Target, a bacterial PilT protein domain protein: MDVVVDTNVVVSGLLFKGLPGRIVSLWKQRDIIPYVTREIVDEYIRVLTYPKFQLSGLEIEYLVYQEILPYVEIVKPLTRVHVVHDDPADDMFLHCALAGQVKTIISGDKHLLDVQAYKSISILDPADFLQKFSG

Starting binder, a nanobody (VHH) of 119 residues: QVQLVESGGGLVQAGGTLKLSCAASGSISSFNIMAWYRQAPGKQRELVASIFWQGSTLYADSVKGRFTISKDNAENTLYLRMNSLKPEDTAVYYCKAKLFVGMEAYNYWGQGTQVTVSS

Here is the predicted structure of the unmutated complex.
Amino acid sequence: MDVVVDTNVVVSGLLFKGLPGRIVSLWKQRDIIPYVTREIVDEYIRVLTYPKFQLSGLEIEYLVYQEILPYVEIVKPLTRVHVVHDDPADDMFLHCALAGQVKTIISGDKHLLDVQAYKSISILDPADFLQKFSG
Amino acid sequence: QVQLVESGGGLVQAGGTLKLSCAASGSISSFNIMAWYRQAPGKQRELVASIFWQGSTLYADSVKGRFTISKDNAENTLYLRMNSLKPEDTAVYYCKAKLFVGMEAYNYWGQGTQVTVSS
């Protein structure tokens, strides 16, 4: 199943305890295929390097090269939309989903979740996604 | 307050084996990342191995294939099994535990245990 996963879900799944960790397990099992753009990968790395997480360079390298990059499909966005008015940076996830013809975005971000859907793309939190996926 | 106490260090001949232990005063299942670091005289402290709460492990290149990090949640203990020891492995070895409370990282360190590998 093809998905786009927002930064908060990815970072939380890699570092914290909780439901986002099950999203990471699913892509490592190749049950879901996360789609990314270069901009999204750059954001994943930028957030993992936040000083407050106090991750070592080796830990960040491991997370990126062993837990993320081997499992993703990389696409180039062709169109830009302006849908997430309260946080326009989140439009990058919609750009990715459009480019990859992906119909599901997994997000923990209120601004992106408040959109609920855009065209044929559904925006679900990890709990709602996992419930529908396990069916 | 979390306390970490390392043990199992000592003097060993090159090619030898040691097993380090790090006993925690609380449940280690609560920590997000546990790790072993080492510091040789005159050098900066460096990461040797980490174990994430989901069980994934990573190793510094210098120790891959020789060292194994593991934990036992029931015993509240982190381990480092060190095989094929080299004089370059001589250092003080430190146990580290990381806990995230919200988005903030809190790091706890042991006092260290000396490992000396003679040629």
């Amino acid at each position: 199943m093809d998905v786009v996963v927002d930064t908060n879900v990815v970072v939380s799944g890699l570092l914290f305890k909780g439901l986002p960790g099950r999203i990471v397990s699913l892509w490592k099992q190749r049950d879901i295929i996360p789609y990314v753009t270069r901009e999204i990968v750059d954001e994943y790395i930028r957030v993992l390097t936040y000083p407050k997480f106090q991750l070592s360079g080796l830990e960040i390298e491991y997370l990126v090269y062993q837990e993320i990059l081997p499992y993703v499909e990389i696409v180039k966005p062709l169109t830009r939309v302006h849908v997430v008015h309260d946080d326009p940076a989140d439009d990058m996830f919609l750009h990715c989903a459009l480019a990859g013809q992906v119909k599901t975005i997994i997000s923990g971000d209120k601004h992106l979740l408040d959109v609920q859907a855009y065209k044929s793309i559904s925006i679900l939190d990890p709990a709602d996604f996992l419930q529908k996926f396990s069916g | 307050q979390v306390q970490l106490v390392e043990s199992g260090g000592g003097l060993v001949q090159a090619g030898g084996t040691l097993k380090l232990s790090c006993a925690a005063s609380g449940s280690i299942s609560s920590f997000n990342i546990m790790a072993w670091y080492r510091q040789a005289p005159g050098k900066q402290r460096e990461l040797v191995a980490s174990i994430f709460w989901q069980g994934s492990t990573l190793y510094a290149d210098s120790v891959k294939g020789r060292f194994t990090i593991s934990k036992d949640n029931a015993e509240n203990t982190l381990y480092l099994r060190m095989n094929s020891l080299k004089p370059e492995d001589t250092a003080v070895y430190y146990c580290k535990a990381k806990l995230f409370v919200g988005m903030e990282a809190y790091n706890y360190w042991g006092q260290g245990t000396q490992v000396t590998v003679s040629s």

The site comprised a hydrophobic target patch of L15, F16 and F53, bordered by K17, K52 and Q54, and a helical face carrying L58, E59, Y62 and L63. The binder's CDR3 lay over the patch, CDR1 sat near target K17, and CDR2 spanned both patch and helix. Residues are numbered sequentially along each chain, not by an antibody scheme.

All structures were computed, and the effect of each swap was inferred from a model's assessment of the interface, not measured. Each mutant was made from, and compared with, the best design so far, called the baseline.

## Mutant 1: M103G

Binder M103, in CDR3, lay against target F16, K52 and F53. For the M103G variant, binding was predicted to be stronger than the starting design's, and it became the baseline. Glycine made almost no contact with those residues, so lost packing was no obstacle. Removing the side chain may have relieved crowding or let the loop bend more comfortably.

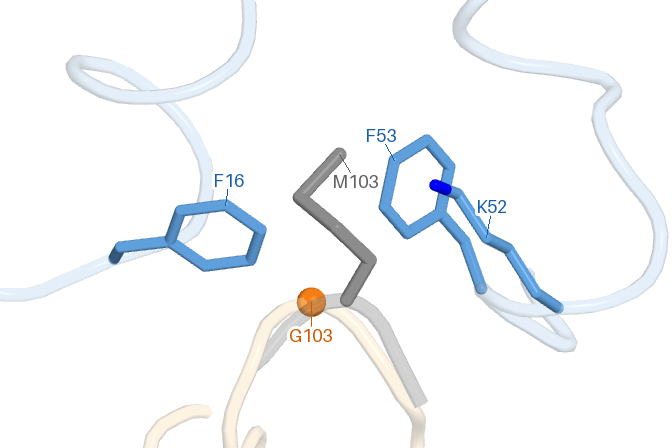
M103G beside target F16, K52 and F53, with the old side chain in gray, the new residue in orange and target residues in blue. Throughout, dashed lines are the polar contacts of just the one model drawn; the text counts only contacts that most of the models share.

## Mutant 2: W53F and F100L

Binder W53, in CDR2, rested on target F16 and K17, while F100, in CDR3, covered target L15, F16 and F53. Together, W53F and F100L were predicted to be a heavy loser for binding and were dropped. The new phenylalanine reached target L15 as well as F16 and K17, and leucine kept the partners of F100. The contacts did not explain the loss, and neither swap could be blamed alone.

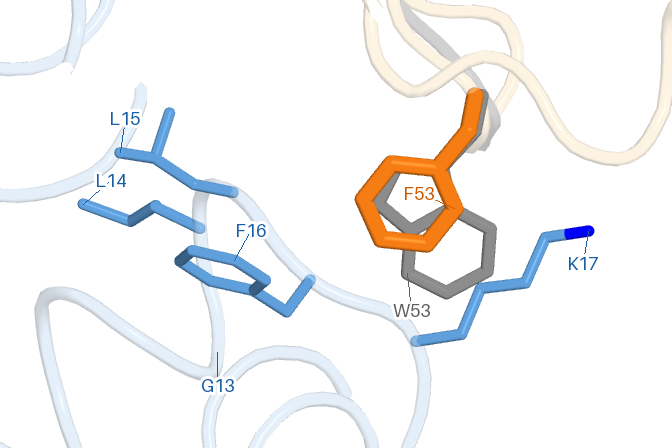
W53F with target G13, L14, L15, F16 and K17.

## Mutant 3: S29H and N32Y

In CDR1, the backbone of binder S29 hydrogen-bonded to target K17, and N32 bonded to the backbone of target L15. Modelled binding after S29H and N32Y was far weaker, and the baseline stood. The mutant could not be placed reliably on the target. Tyrosine may have been too large for the space in which asparagine reached the target backbone, though histidine could also have contributed.

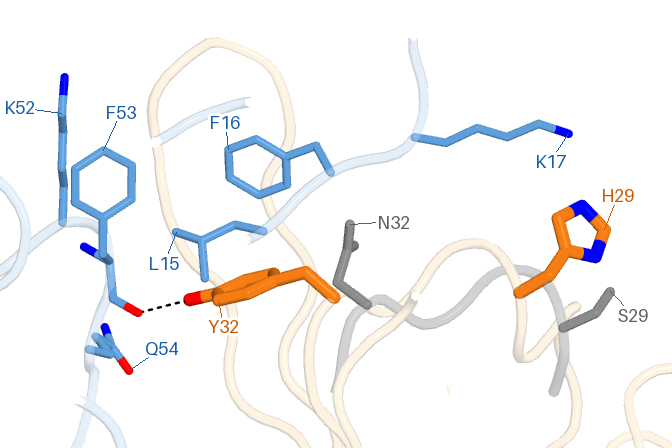
N32Y and S29H with target L15, F16, K17, K52, F53 and Q54.

## Mutant 4: F100M

Binder F100, over target L15, F16 and F53, was next swapped alone. Predicted binding with F100M worsened sharply, and the swap was discarded. Methionine touched the same residues, and binder A105 even gained a backbone hydrogen bond to target Q54. A flexible, unbranched chain may have fitted the patch less firmly, suggesting that hydrophobicity alone was insufficient here.

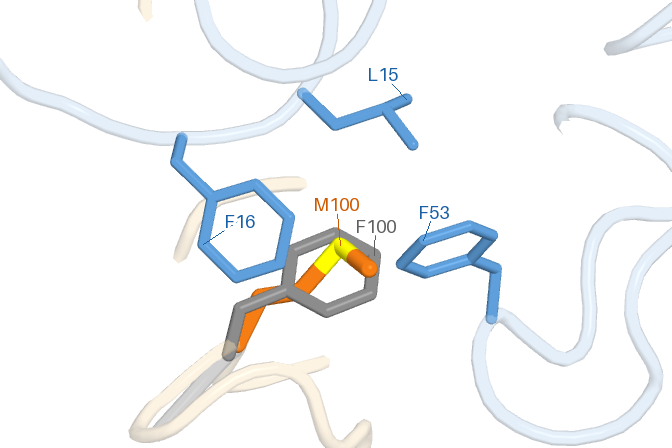
F100M with target L15, F16 and F53.

## Mutant 5: S50R

Binder S50, in CDR2, sat against target E59 and hydrogen-bonded to it. As a result of S50R, much of the predicted affinity was lost, so serine stayed. No dependable bound arrangement emerged. Although arginine complements glutamate in charge, it probably had no room where a small hydroxyl side chain already reached E59.

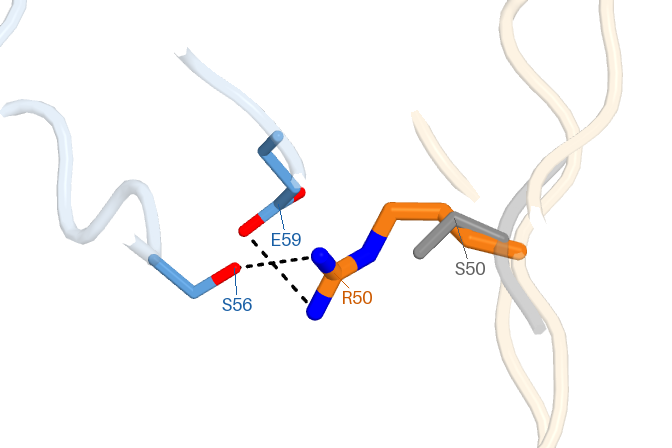
S50R with target S56 and E59.

## Mutant 6: S30K and F31W

Binder S30 and F31, in CDR1, only grazed target K17. With S30K and F31W, binding was expected to be on par with the baseline's, and neither was kept. Lysine still only grazed K17, tryptophan found no consistent partner, and binder W53 picked up a hydrogen bond to the backbone of target F16. Both positions were probably too peripheral to matter much.

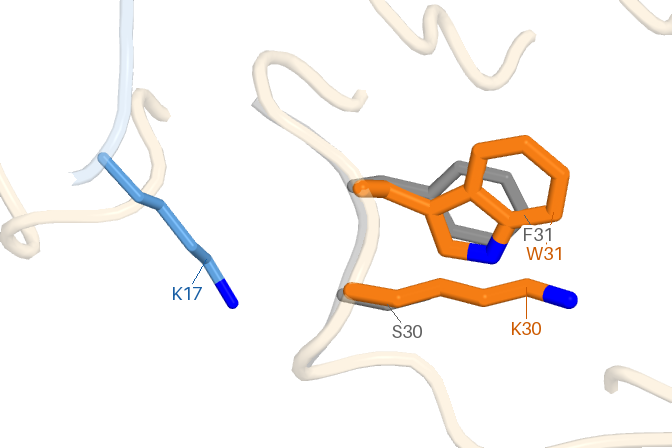
S30K and F31W with target K17.

## Mutant 7: T57A and L58M

In CDR2, binder T57 brushed target Y62, and binder L58 lay across target L58, E59 and Y62. T57A with L58M was a predicted winner for binding and became the baseline. Alanine remained marginal, while methionine contacted target L58 and Y62. Binder W53 gained a hydrogen bond to the backbone of target F16, and binder S56 lost its contact with target Y62 and its bond to E67. CDR2 may have settled differently against the helix, but the credit could not be divided between the swaps.

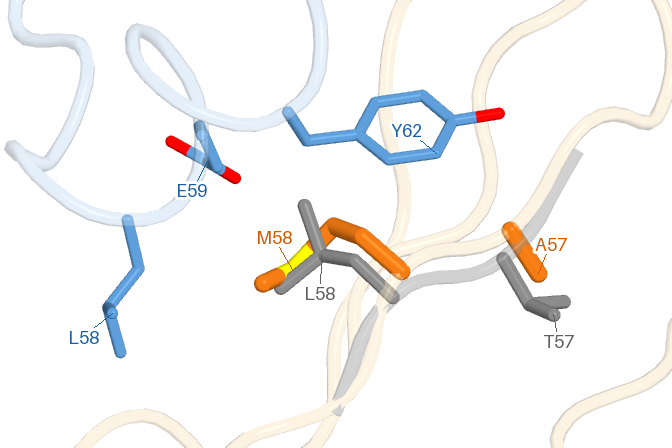
L58M and T57A with target L58, E59 and Y62.

## Mutant 8: S30Y

Binder S30 sat at the edge of the site, just within reach of target K17. Computed binding after S30Y was essentially the same, and the baseline was retained. Tyrosine engaged K17 no more than serine had, consistent with a position that faced mostly solvent.

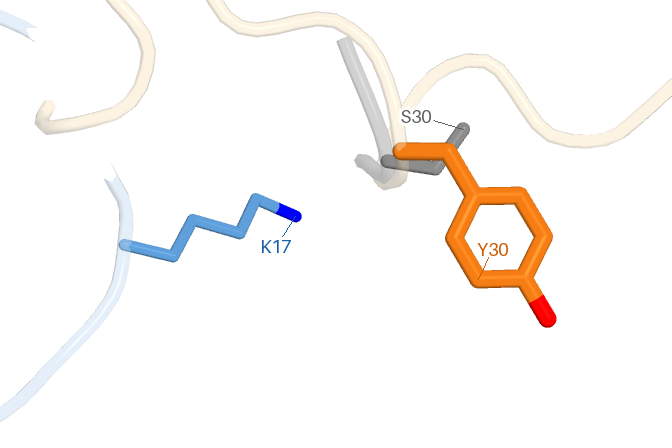
S30Y with target K17.

## Mutant 9: A57L

Binder A57 had only a glancing contact with target Y62. Binding with A57L worsened greatly in the model, and alanine was kept. The leucine backbone hydrogen-bonded to Y62, and binder S56 regained its contacts with target Y62 and E67, but binder S50 no longer lay snugly against target E59. The bulkier residue may have shifted CDR2, trading a central contact for less useful ones.

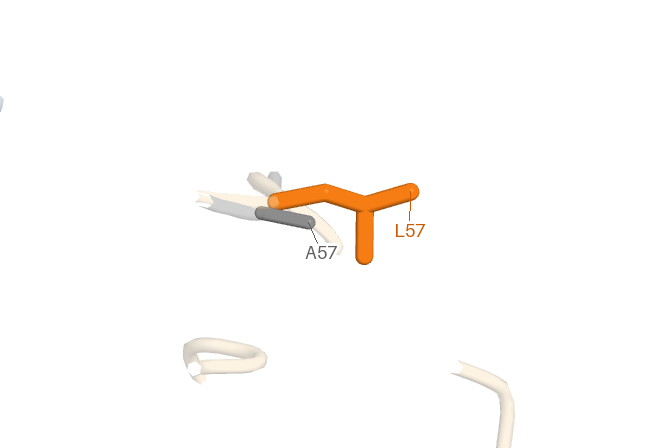
A57L, with no target residue close enough to be drawn.

## Mutant 10: N32D and F52L

Binder N32 bonded to the backbone of target L15, and F52, in CDR2, rested on target E59, Y62 and L63. As a result of N32D and F52L, predicted affinity fell steeply, and both were rejected. Aspartate bonded to the backbone of target K17 instead, and leucine only skimmed target L14 and L63. Binder M58 lost contact with target L58, although binder S56 gained bonds to target K28 and E67. Losing the broad ring against the helix was a plausible cause, but N32D was not tested separately.

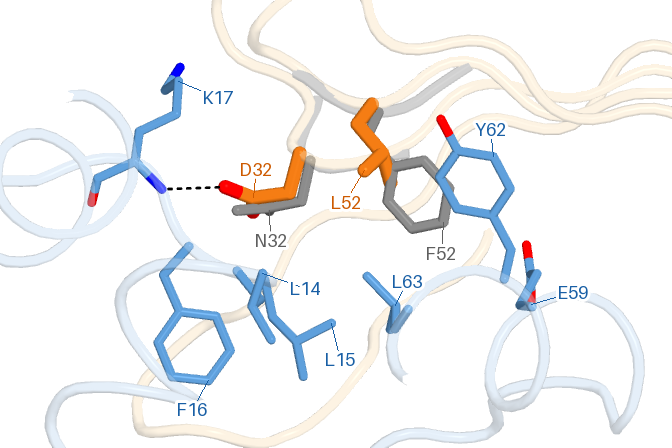
F52L and N32D with target L14, L15, F16, K17, E59, Y62 and L63.

## Mutant 11: F52V and A105N

Binder F52 again started against target E59, Y62 and L63. A105, in CDR3, touched target F53 and Q54 and shared a backbone-to-backbone hydrogen bond with target K52. For the F52V and A105N variant, expected binding was far weaker than the baseline's, and it was set aside. The model found no trustworthy placement. Valine may have left a gap at the helix, asparagine may have crowded CDR3, or both.

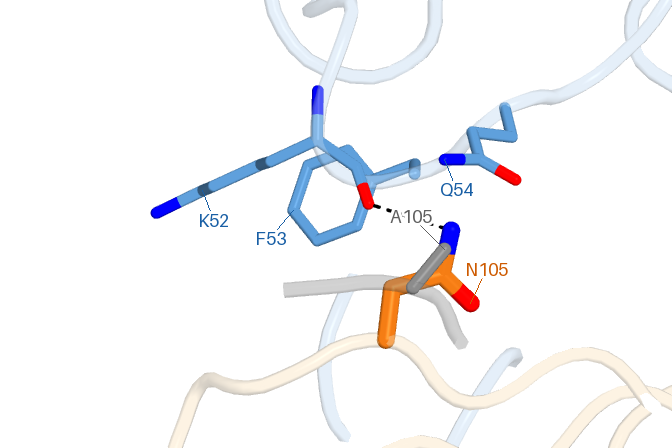
A105N with target K52, F53 and Q54.

## Mutant 12: Q54N and N107D

Binder Q54, in CDR2, hydrogen-bonded to the backbone of target G21, and binder N107, in CDR3, to target Q54. Q54N with N107D was neutral for predicted binding and was not adopted. Both bonds disappeared, leaving asparagine loosely near target K28 and E67, and aspartate near target Q54. New bonds from binder W53 to the target L14 backbone, and from binder S56 to target K28, may have compensated.

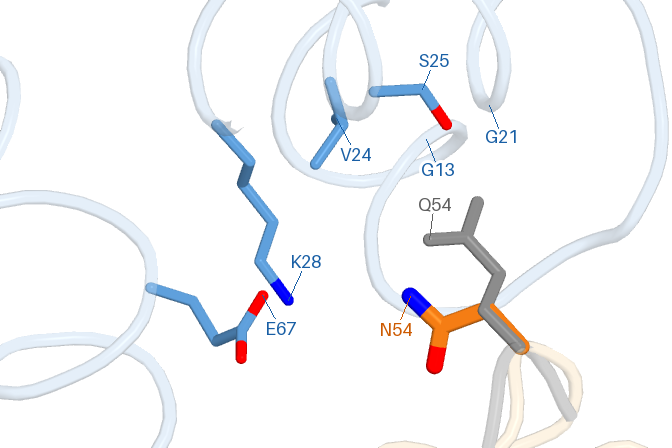
Q54N with target G13, G21, V24, S25, K28 and E67.

## Mutant 13: S29D and S30Y

The backbone of binder S29 bonded to target K17, which S30 scarcely reached. Modelled binding after S29D and S30Y was about the same, so the baseline remained. Aspartate preserved the backbone bond, which needs no particular side chain, and tyrosine stayed peripheral. A negative charge near K17 brought no evident benefit.

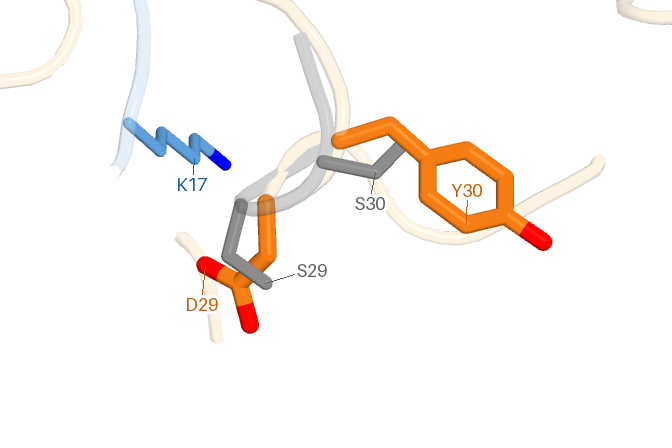
S29D and S30Y with target K17.

## Mutant 14: W53I and F100L

Binder W53 now lay on target F16, K17 and G21 and bonded to the F16 backbone, while F100 covered target L15, F16 and F53. Predicted binding with W53I and F100L improved, and this mutant became the baseline.

Isoleucine nestled against target L15, F16 and K17, and leucine kept target F16 and F53. Binder F52 gained contact with target L15, binder Q54 bonded to the F16 backbone, and binder S56 returned to target Y62. Binder S29 lost its bond to target K17, and A105 lost its contacts with target K52 and F53.

A compact, branched residue at 53 may have let CDR2 seat closer. The contrast with mutant 2, which also carried F100L, pointed to position 53, but T57A and L58M had been added since, so the comparison was imperfect.

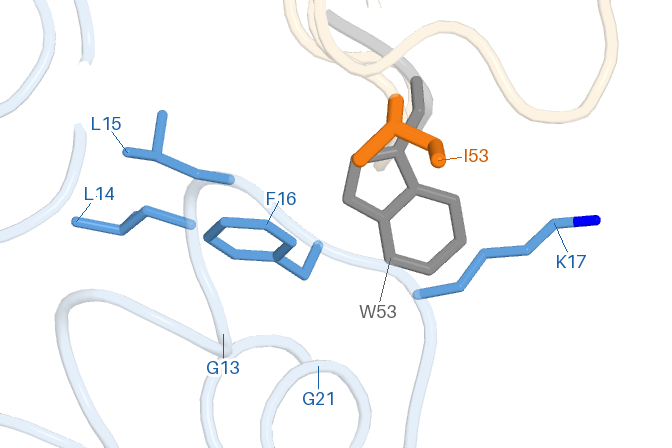
W53I with target G13, L14, L15, F16, K17 and G21.

## Mutant 15: F52L and K98Q

Binder F52 spanned target L15, E59, Y62 and L63, and K98, in CDR3, hydrogen-bonded to the backbone of target F53 and Q54. As a result of F52L and K98Q, computed affinity dropped substantially, and neither was kept. Leucine again only skimmed target L14 and L63, and glutamine lost the bonds made by lysine. Binder M58 came away from target L58, binder Q54 switched from the target F16 backbone to that of L14, and binder S56 bonded to target K28. Each swap removed a likely anchor, so either could have driven the loss.

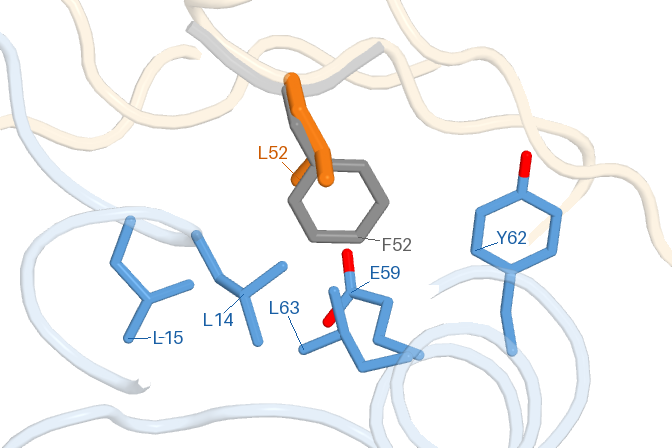
F52L with target L14, L15, E59, Y62 and L63.

## Mutant 16: A105R

Binder A105 rested against target Q54. For the A105R variant, binding was expected to be much weaker than the baseline's, and alanine stayed. Arginine bonded to the backbone of target P51 and lay along K52 and Q54, and binder N32 gained contact with target F16. However, binder K98 lost its bond to the target F53 backbone, and framework residue L47 lost contact with target L58. The long side chain probably nudged the binder out of position, and its charge may have been unwelcome beside target K52.

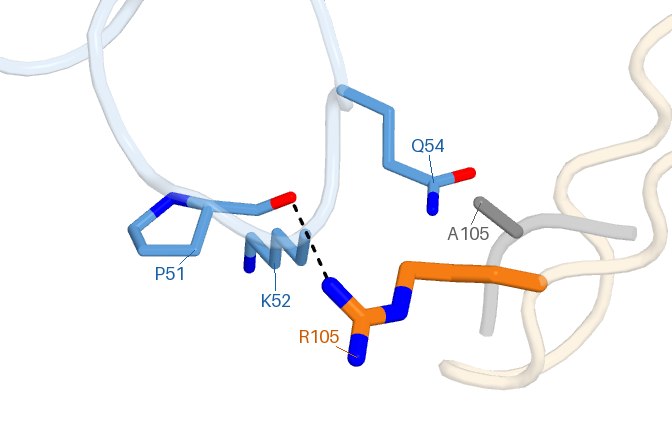
A105R with target P51, K52 and Q54.

## Mutant 17: S50D and F52I

Binder S50 bonded to target E59, and F52 lay over target L15, E59, Y62 and L63. S50D with F52I was predicted to be a severe loser for binding and was discarded. No reliable complex was obtained. Aspartate would be expected to repel E59, and isoleucine lacked the ring's broad surface, though their effects were not separated.

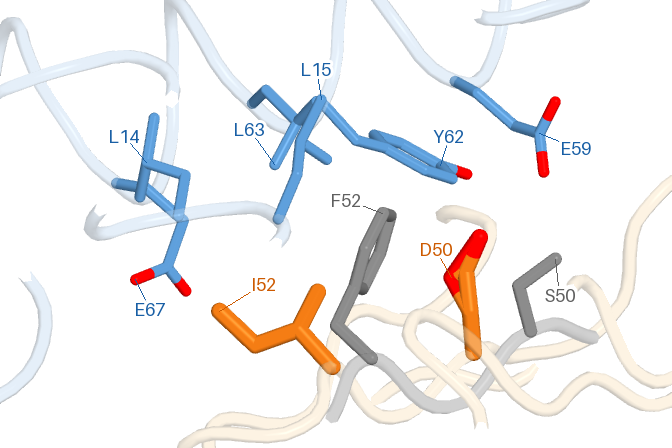
F52I and S50D with target L14, L15, E59, Y62, L63 and E67.

## Final design

The best design was mutant 14, which carried W53I, T57A, L58M, F100L and M103G. It had a confidently modelled interface and was predicted to bind far better than the starting nanobody.

Final sequence: QVQLVESGGGLVQAGGTLKLSCAASGSISSFNIMAWYRQAPGKQRELVASIFIQGSAMYADSVKGRFTISKDNAENTLYLRMNSLKPEDTAVYYCKAKLLVGGEAYNYWGQGTQVTVSS

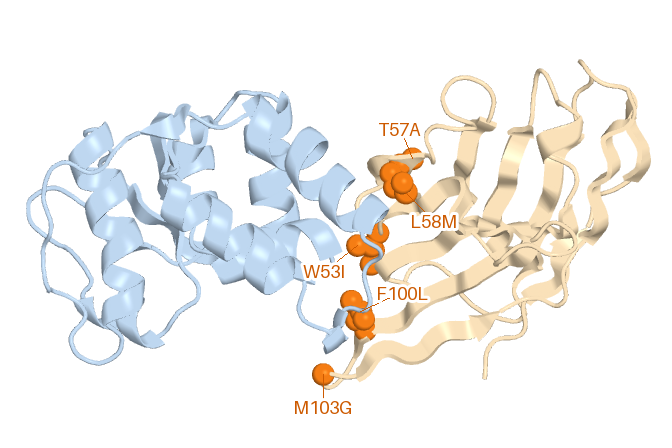
The whole final complex, with the target in pale blue, the binder in pale orange and side chains that differ from the start as orange spheres.

## What the predictions favored

Against the target's helical face, the predictions favored an aromatic ring at binder position 52, a small hydroxyl at 50 for target E59, and hydrophobic side chains at 47 and 58. Every mutant that replaced F52 with an aliphatic residue fared much worse, although each also carried a second swap. Over target L15, F16 and F53, the preferred combination was branched and hydrophobic, with isoleucine at binder 53 and leucine at 100, supported by glycine at 103.

Binder N32 and K98, which hydrogen-bonded to the target backbone, appeared worth preserving, though neither was tested alone. Binder positions 29 to 31, 54 and 107 accepted some changes without predicted gain. The predictions argued against bulk at binder 50, 57 and 105, methionine at 100, and probably negative charge facing target E59. They rewarded fit at the core of the site more than added contacts at its edge.